# Substitutions in an antibody Fv against a NUMOD4 domain-containing protein

The target, a NUMOD4 domain-containing protein from Bacillaceae (possibly one domain of it): MMIEEQKRMIKGYEGLYEITESGRIYSLSRKRFKVRCNDEYGFHIVKLSKNGETTNHKVFDLWKKAFPNLSESSFKGAKEKIY

The starting antibody Fv: VH: QVQLVQSGAEVKKPGASVKVSCKGSGYTFSEYFMHWVRQAPGQRLEWIGEILPQYSQTKYNQKFKGRVTLTVDISASTAYMELSSLRSEDTAVYYCARASMEMGTAFDIWGQGTLVTVSS VL: DVVMTQSPLSLPVTPGEPASISCRSSQSVVDEEGYSYLNWYLQKPGQSPQLLIYGASNRDSGVPDRFSGSGSGTDFTLKISRVEAEDVGVYYCMQMFSAELTFGQGTKVEIK

Predicted complex (target, then binder):
């Protein structure tokens, strides 16, 4: 039915989080895709935890690092702030 | 079609080991957590452990205290559960189950079950 | 360990009547995003368990809309609006919030 998309490790979060070709974030500890955190005017931002510390990241930045050879049209989310 | 097909029933004596296989098809085997669950006659379902094949990452129910080992052969799309030092109370149907990535680790696909009987 | 407690353990029903099954957890199974790590499975006689409800309230694909789940925190309910003969079996709740996944005792639904 649905074509499975590839996932790659997020650099700096190996064994903790992965990102898909469309920009979804998978938590290995929770074994679930994170809910995209998208404010009315903002980028796709995700909170990632490591060693008890939580850091905000722009999902598109994580995606570009994980999939440098994919067209940006593959990313399914806000790439920049939306008014 | 996503399927999990398990190896056949086993009869073992106390103190022996059993290794149950679970072959996955119809999906990218390495990317999904595989879980093992058992059900003794008349008892509730009991979680044994999990493995993520891509990283060979495992977690086990502490009840089994090192008696259980989960492994995978990615090239064969097959997961294995080995339970050692078998006791009569280990008689149960053993299931493998795939965790969905979309459903918060819900077990969306189950194997048919493997009866393991431990008797003297 | 998170203890899952179901009630009732035995539920005889008349076809066409509603059924309701309770599941309580010994601690919250909800994460910081509000997701409930609470699933319901049906094990029909002689079969492997099958997923009915995930995330407390979401039906798995192909599950009839007569099944509904609700609840949050520690109290969860599965309802069948009109029980059919094919609905007989043992219903289990399961939590997967903690590191060790646990099931309820099961509720045997049968036609009286």
């Amino acid at each position: 039915m649905m074509i499975e998309e590839q996932k790659r490790m997020i650099k700096g979060y190996e064994g903790l989080y992965e990102i898909t070709e469309s920009g979804r974030i998978y938590s290995l500890s929770r074994k679930r895709f994170k809910v995209r955190c998208n404010d009315e005017y903002g980028f796709h931002i995700v909170k990632l935890s490591k060693n008890g510390e939580t850091t905000n990241h722009k999902v598109f930045d994580l995606w570009k690092k994980a999939f440098p050879n994919l067209s940006e049209s593959s990313f399914k989310g806000a790439k920049e702030k939306i008014y | 079609q996503v399927q999990l097909v398990q190896s056949g029933a086993e009869v073992k004596k106390p103190g022996a080991s059993v290794k149950v296989s679970c072959k996955g098809s119809g999906y990218t085997f390495s990317e999904y957590f595989m879980h093992w669950v058992r059900q003794a006659p008349g008892q509730r379902l009991e979680w044994i452990g999990e493995i993520l094949p891509q990283y060979s990452q495992t977690k086990y129910n502490q009840k089994f205290k090192g008696r259980v080992t989960l492994t995978v052969d990615i090239s064969a799309s097959t997961a294995y559960m080995e339970l050692s030092s078998l006791r009569s109370e280990d008689t149960a149907v053993y299931y493998c189950a795939r965790a969905s990535m979309e459903m918060g680790t819900a077990f969306d696909i189950w194997g048919q079950g493997t009866l393991v009987t431990v008797s003297s | 360990d998170v203890v899952m407690t179901q009630s009732p353990l035995s539920l005889p029903v008349t076809p066409g009547e509603p059924a309701s099954i309770s599941c309580r957890s010994s601690q919250s199974v909800v994460d910081e995003e509000g997701y409930s790590y609470l699933n319901w499975y049906l094990q029909k006689p002689g079969q492997s368990p099958q997923l009915l409800i995930y995330g407390a309230s979401n039906r798995d694909s192909g599950v009839p809309d007569r099944f509904s789940g609700s609840g949050s925190g520690t109290d969860f309910t599965l309802k069948i609006s009109r029980v059919e003969a094919e609905d007989v079996g043992v219903y289990y709740c399961m939590q997967m919030f903690s590191a060790e996944l646990t099931f309820g005792q099961g509720t045997k639904v049968e036609i009286k």

Binder residues carry H: or L: for the heavy or light chain, and target residues have no prefix. Numbering is sequential along each chain, with no antibody scheme applied.

The site spans strands and loops. The light chain faces a basic stretch containing Arg30, Arg32 and Lys34. The heavy chain meets the charged strand residues Lys7, Glu18, Arg24 and Lys31, the loop residue Glu4, and the greasier Met9, Tyr26, Leu28 and Phe33. All structures and effects here are computed predictions, not measurements. Each variant is compared with its parent sequence, the best design so far.

1. The first variant puts leucine in place of H:Ser100, which grazes Lys31, and serine in place of L:Glu32, which forms a salt bridge with Arg30. The pair is predicted to destabilize the complex greatly and is dropped. No reliable pose emerges, so lost charge pairing and crowding in the heavy chain's third loop both remain possible causes.

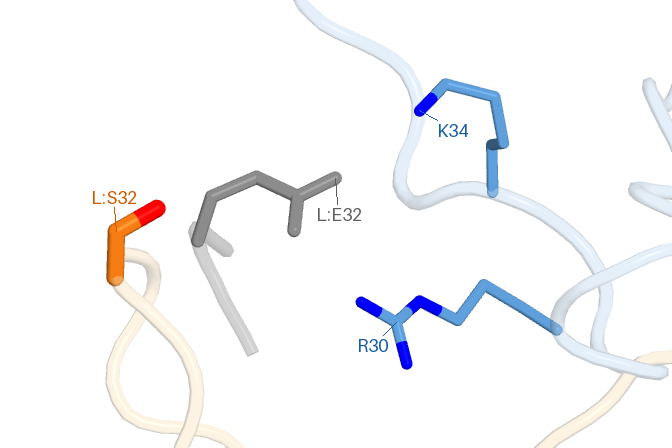
Serine in place of L:Glu32, overlaid on the parent's pose, with the old side chain gray, the new one orange, and target residues Arg30 and Lys34 blue. Here and below, any dashes link polar atoms that lie close in one sampled model; some don't hold up in repeat predictions, and the text doesn't count them.

2. Glutamine goes in place of H:Glu102, which pairs with Arg24 and rests against Phe33. This yields a looser predicted binder, so the parent stays. The new contacts are uncertain, but glutamine is about the size of glutamate, suggesting that a side chain of this length benefits from its charge.

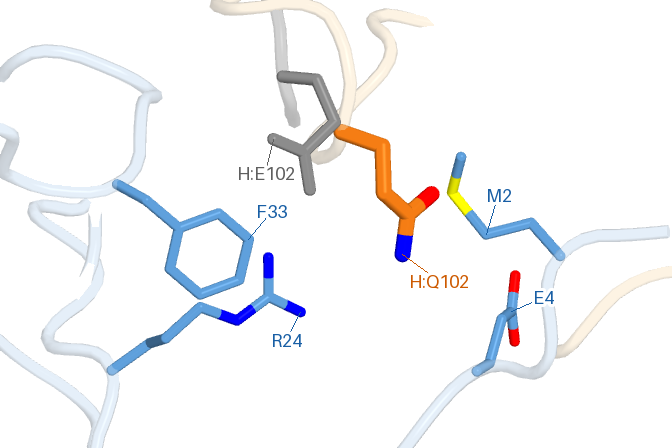
Glutamine in place of H:Glu102, with Met2, Glu4, Arg24 and Phe33.

3. This variant has glutamine in place of H:Phe33, which lies against Lys31, and serine in place of L:Tyr37, which packs against and hydrogen-bonds to Arg32. Predicted binding falls sharply, and neither is kept. The complex cannot be modelled with confidence. Aromatic rings suit the long stems of lysine and arginine, so losing either might matter.

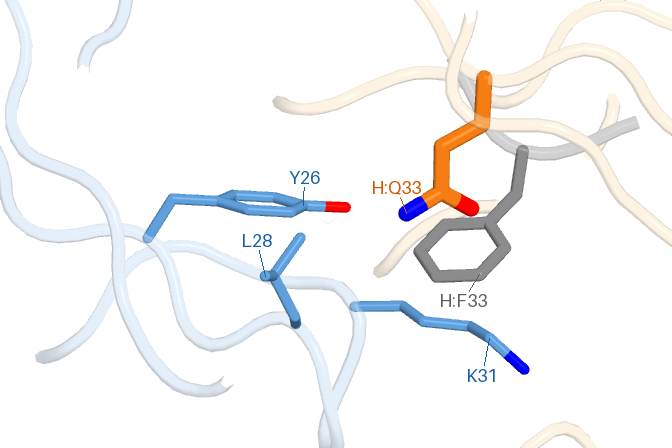
Glutamine in place of H:Phe33, with Tyr26, Leu28 and Lys31.

4. Glycine goes in place of H:Ala99, which has no stable contact; leucine in place of H:Met101, which touches Tyr26 and Phe33; and aspartate in place of L:Glu33, which pairs with Arg32 and Lys34 and touches Val35. The modelled complex is about as stable as before, and the parent stays. H:Leu101 keeps Tyr26 and L:Asp33 keeps Arg32. New hydrogen bonds to Lys7 and Arg30 elsewhere may offset the losses.

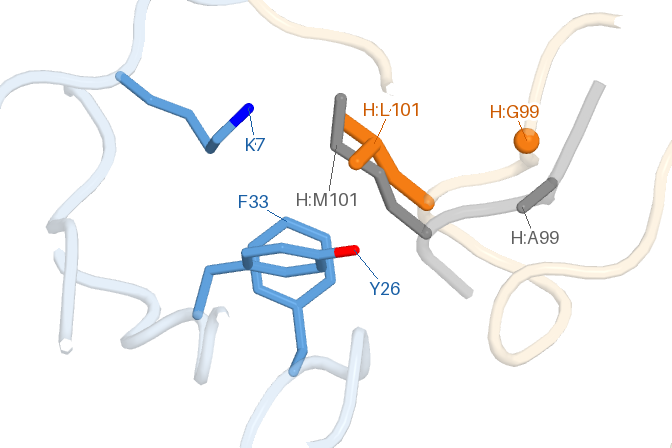
Leucine in place of H:Met101 and glycine in place of H:Ala99, with Lys7, Tyr26 and Phe33.

5. Asparagine goes in place of H:Tyr55, which covers Met9, Glu18 and Leu28 and hydrogen-bonds to Glu18, and glutamine in place of L:Tyr37, the partner of Arg32. The result is a far looser predicted binder, which is set aside. There is no dependable pose, though asparagine may be too short to reach the nonpolar surface around Met9.

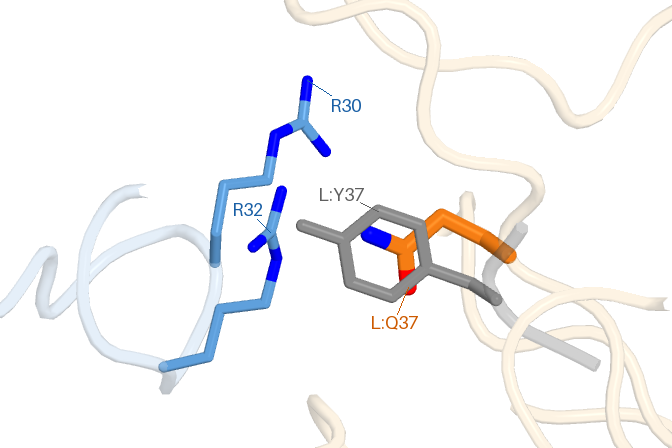
Glutamine in place of L:Tyr37, with Arg30 and Arg32.

6. Here arginine stands in place of H:Tyr32, which touches and hydrogen-bonds to Glu4, and phenylalanine in place of H:Met101, beside Tyr26 and Phe33. This does essentially nothing to predicted binding, and the parent stays. H:Arg32 only brushes Glu4 despite their opposite charges. H:Phe101 lies against Lys7 and Phe33, and its backbone bonds to Tyr26, suggesting room for a larger hydrophobic residue.

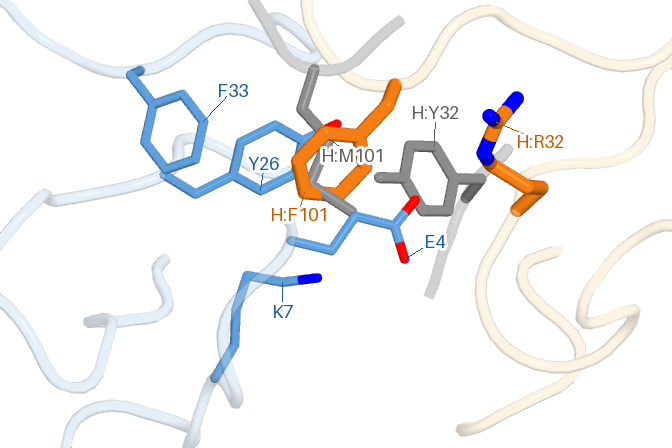
Phenylalanine in place of H:Met101 and arginine in place of H:Tyr32, with Glu4, Lys7, Tyr26 and Phe33.

7. Lysine goes in place of H:Thr28, which hydrogen-bonds to Glu4; glutamine in place of H:Gly104, which skims Lys31 and Arg32; and methionine in place of L:Phe97, which holds Arg30 through packing and a backbone hydrogen bond. Together they destabilize the modelled complex and are dropped. With the pose unresolved, crowding at the glycine is just one candidate explanation.

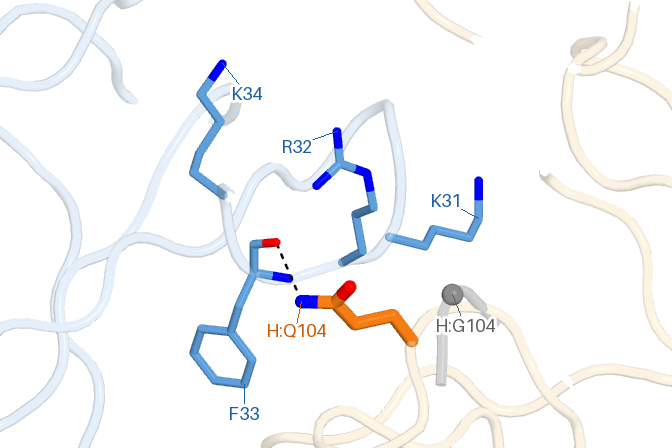
Glutamine in place of H:Gly104, with Lys31, Arg32, Phe33 and Lys34.

8. This variant has methionine in place of H:Gly104, near Lys31 and Arg32, and proline in place of L:Tyr35, which leans on Arg32. It is expected to bind more loosely and is not kept. No trustworthy structure results. Methionine may not fit, or proline may cost packing and distort the loop.

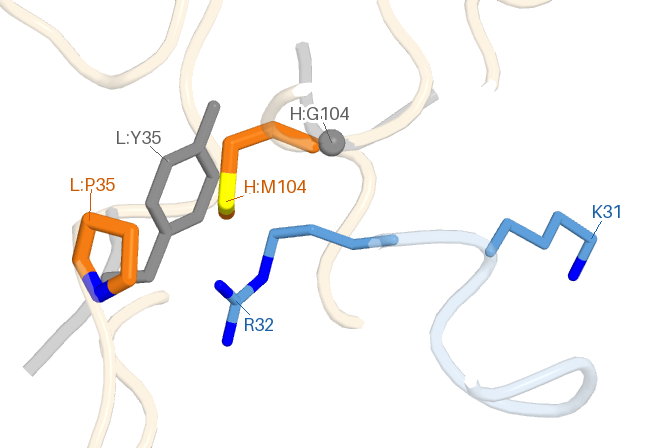
Proline in place of L:Tyr35 and methionine in place of H:Gly104, overlaid on the parent's pose, with Lys31 and Arg32.

9. The sole substitution is proline in place of L:Tyr37, which packs against and hydrogen-bonds to Arg32. Predicted binding hardly moves, and the parent stays. Proline makes no lasting target contact, so this tyrosine appears dispensable. That points toward the heavy chain substitutions in variants 3 and 5, although serine and glutamine are not tested alone here.

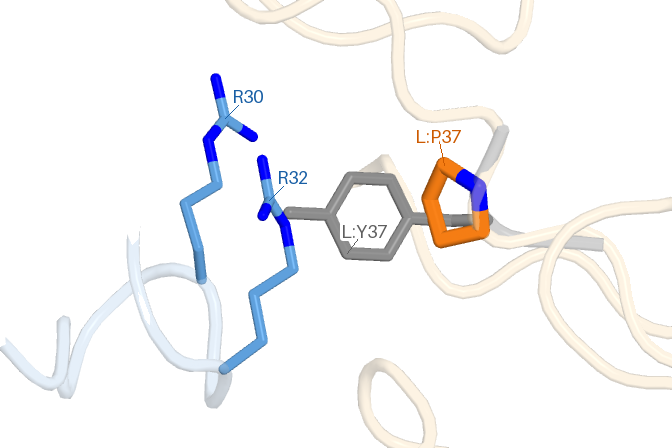
Proline in place of L:Tyr37, with Arg30 and Arg32.

10. Leucine goes in place of H:Glu31, which forms a salt bridge with Lys7, and tyrosine in place of H:Leu52, which just reaches Leu28. The pair is predicted to stabilize the complex greatly, and this becomes the parent sequence. H:Leu31 packs against Glu4 and Lys7, and its backbone bonds to Lys7. H:Tyr52 hydrogen-bonds to Lys7 and Glu18 while covering Glu18 and Leu28. The closer fit plausibly outweighs the lost salt bridge, but the credit cannot be divided.

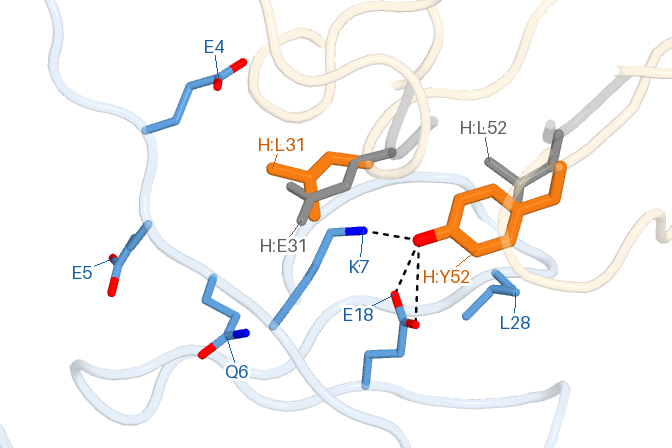
Leucine in place of H:Glu31 and tyrosine in place of H:Leu52, with Glu4, Lys7, Glu18 and Leu28.

11. Tryptophan goes in place of H:Phe33, now against Tyr26, Leu28 and Lys31, and alanine in place of L:Tyr37, now against Arg30 and Arg32. This yields a predicted equal of the parent, which stays. Tryptophan keeps the same partners, suggesting that either ring serves. Alanine loses touch with the target and L:Phe97 releases Arg30, at no evident net cost.

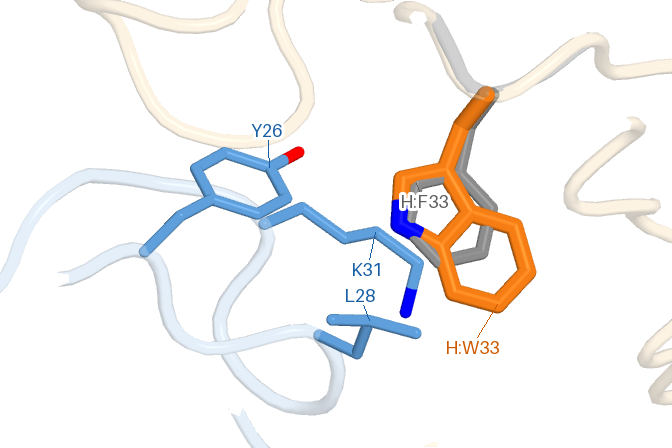
Tryptophan in place of H:Phe33, with Tyr26, Leu28 and Lys31.

12. Tyrosine goes in place of H:Phe33, over Tyr26, Leu28 and Lys31; leucine in place of H:Tyr52, which engages Lys7, Glu18 and Leu28; and tyrosine in place of H:Ser100, at the edge of Lys31. Computed binding drops steeply, and all three are discarded. The pose is uncertain, but leucine cannot make tyrosine's side-chain hydrogen bonds, and either new tyrosine could crowd its neighbours.

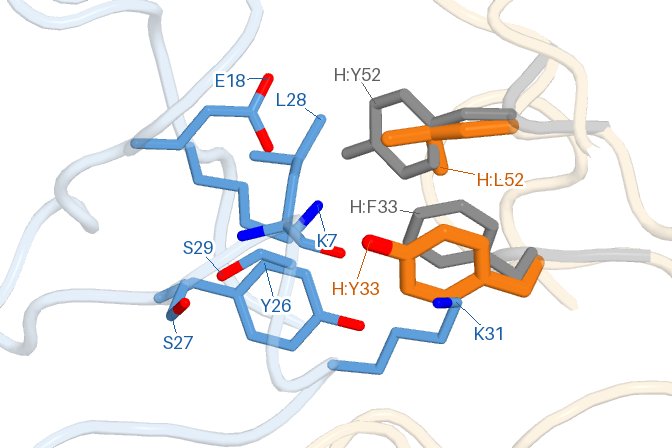
Tyrosine in place of H:Phe33 and leucine in place of H:Tyr52, overlaid on the parent's pose, with Lys7, Glu18, Tyr26, Leu28 and Lys31.

13. This variant has leucine in place of H:Met101, which touches Lys7, Tyr26 and Phe33, and alanine in place of L:Tyr37, beside Arg30 and Arg32. Predicted stability is about unchanged, and the parent stays. Leucine retains both aromatic partners, while alanine has no steady partner. New salt bridges from L:Asp31 and L:Glu32 to Arg30 may compensate for lost packing.

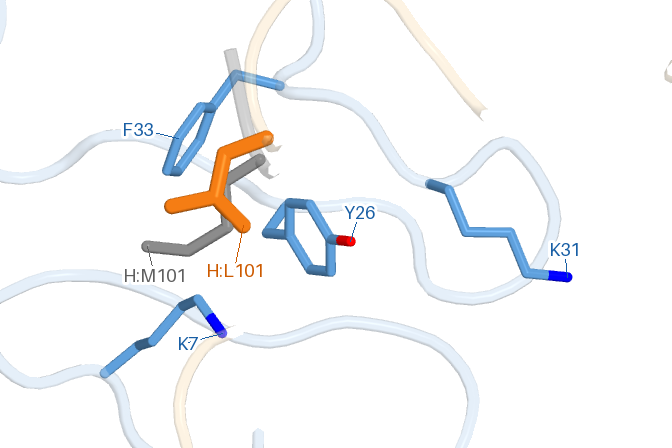
Leucine in place of H:Met101, with Lys7, Tyr26, Lys31 and Phe33.

14. Leucine in place of H:Met101 and alanine in place of L:Tyr37 return, joined by leucine in place of L:Val29, which has no regular target contact. The binder is modelled as equivalent to the parent and is not adopted. H:Leu101 touches Met2, Tyr26 and Phe33. L:Leu29 stays off the target, which probably explains why it adds nothing.

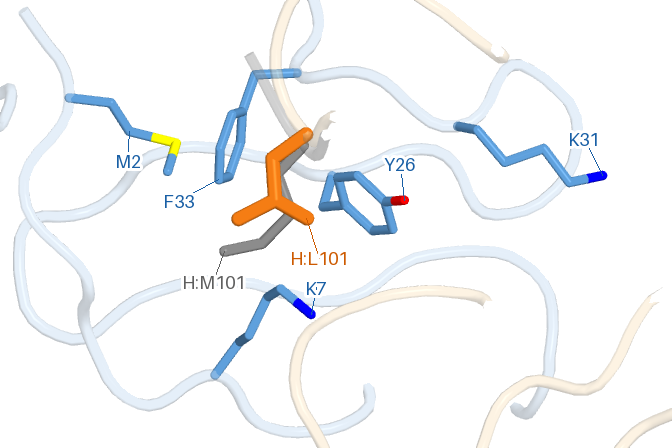
Leucine in place of H:Met101, with Met2, Lys7, Tyr26, Lys31 and Phe33.

15. Glycine goes in place of H:Thr105, which rests on Lys31. This improves predicted binding and is carried forward. The glycine forms a backbone-to-backbone hydrogen bond with Lys31, and H:His35 now packs against that lysine. Removing the branched side chain probably lets the loop settle closer to the target's strand.

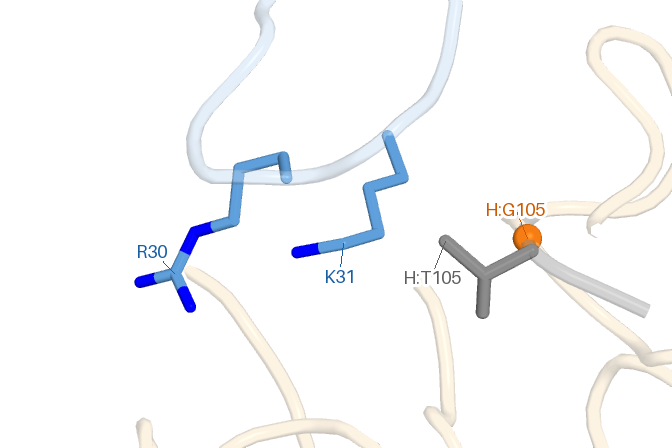
Glycine in place of H:Thr105, with Arg30 and Lys31.

16. Serine goes in place of H:Thr28, which hydrogen-bonds to Glu4, and phenylalanine in place of H:Gln57, which bonds to the backbone of Gly15. Computed stability stays about level, and neither is kept. Serine preserves the Glu4 bonds. H:Phe57 covers Met9, Gly15 and Leu28, but H:Tyr55 lets go of Glu18 and Leu28, apparently an even trade.

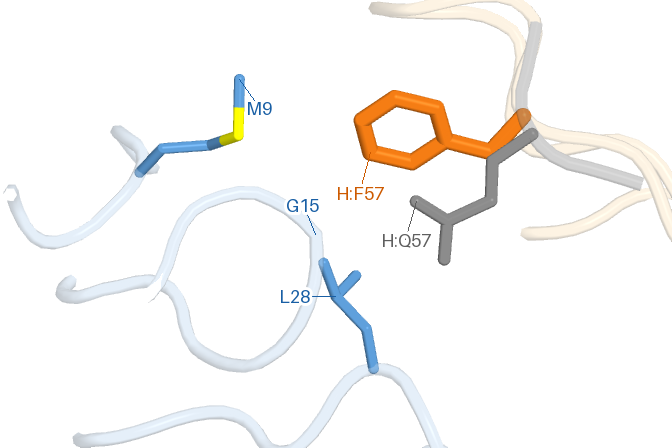
Phenylalanine in place of H:Gln57, with Met9, Gly15 and Leu28.

17. Lysine goes in place of H:Tyr55, which contacts Met9, Gly15, Glu18 and Leu28; glycine in place of the noncontacting H:Ala99; and asparagine in place of H:Glu102, the partner of Arg24 and Phe33. These yield a tighter predicted binder, the new parent sequence. H:Lys55 lies along Met9 and Glu14, where its charge may suit the acidic surroundings. H:Asn102 touches Met2 and hydrogen-bonds to Arg24, perhaps fitting where the longer glutamine does not. H:Lys59 also no longer sits near the like charge of Lys31. Any of these changes could contribute.

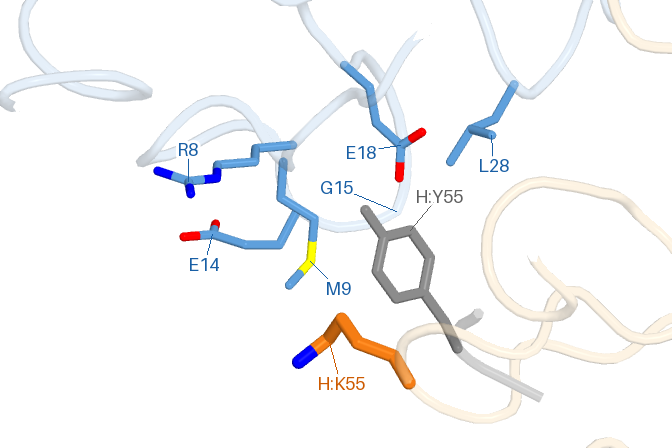
Lysine in place of H:Tyr55, with Met9, Glu14, Gly15, Glu18 and Leu28.

18. Glutamate goes in place of H:Leu31, which touches Glu4 and Gln6 and bonds through its backbone to Lys7; isoleucine in place of H:Gln57, which hydrogen-bonds to Gly15; and aspartate in place of L:Glu32, which pairs with Arg30. They reduce predicted binding, so the parent stays. The Arg30 salt bridge survives, but H:Glu31 gives up packing against the like-charged Glu4, and H:Ile57 touches Gly15 without a hydrogen bond. Either loss could explain the decline.

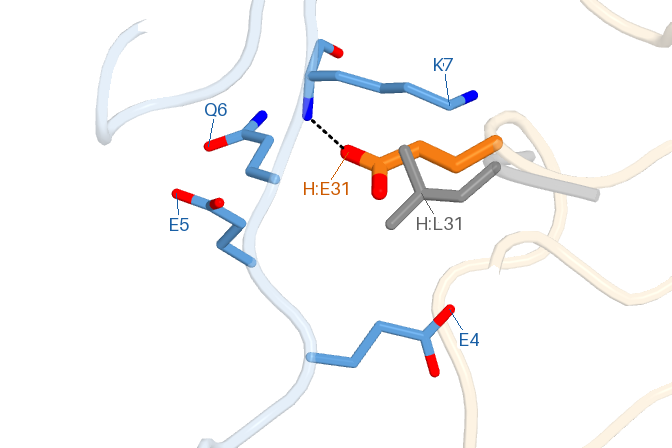
Glutamate in place of H:Leu31, with Glu4, Glu5, Gln6 and Lys7.

The best design overall is variant 17, with a confidently modelled interface and far better predicted binding than the start. It carries H:Leu31, H:Tyr52, H:Lys55, H:Gly99, H:Asn102 and H:Gly105, with the light chain unchanged.

Its sequence: VH: QVQLVQSGAEVKKPGASVKVSCKGSGYTFSLYFMHWVRQAPGQRLEWIGEIYPQKSQTKYNQKFKGRVTLTVDISASTAYMELSSLRSEDTAVYYCARGSMNMGGAFDIWGQGTLVTVSS VL: DVVMTQSPLSLPVTPGEPASISCRSSQSVVDEEGYSYLNWYLQKPGQSPQLLIYGASNRDSGVPDRFSGSGSGTDFTLKISRVEAEDVGVYYCMQMFSAELTFGQGTKVEIK

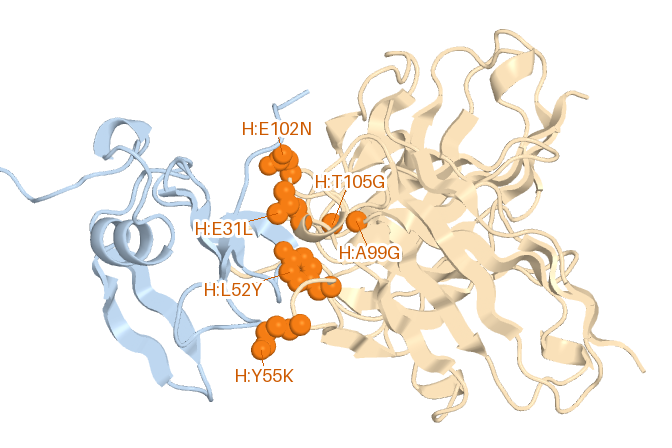
The whole final complex, with the target pale blue, the binder pale orange, and side chains that differ from the start as orange spheres.

Against this target, the predictions favor a heavy chain that combines close packing with hydrogen bonds. H:Leu31 and H:Tyr52 together cover Glu4, Lys7, Glu18 and Leu28, while threonine or serine at H:28 bonds to Glu4. Around Lys31, they favor phenylalanine or tryptophan at H:33 and glycine at H:105, alongside the salt bridge from H:Glu50, which is never varied. H:101 accepts methionine, leucine or phenylalanine, and H:Lys55, H:Gly99 and H:Asn102 are favored as a set. On the light chain, acidic residues at L:31 to L:33 meet Arg30 and Arg32, while L:37 tolerates losing its ring.

The predictions disfavor glutamine at H:102. Less certainly, because these changes come only in combinations, they argue against bulk at H:100 or H:104, glutamine at H:33, asparagine at H:55, removing the charge at L:32, and giving up H:Leu31 or H:Tyr52.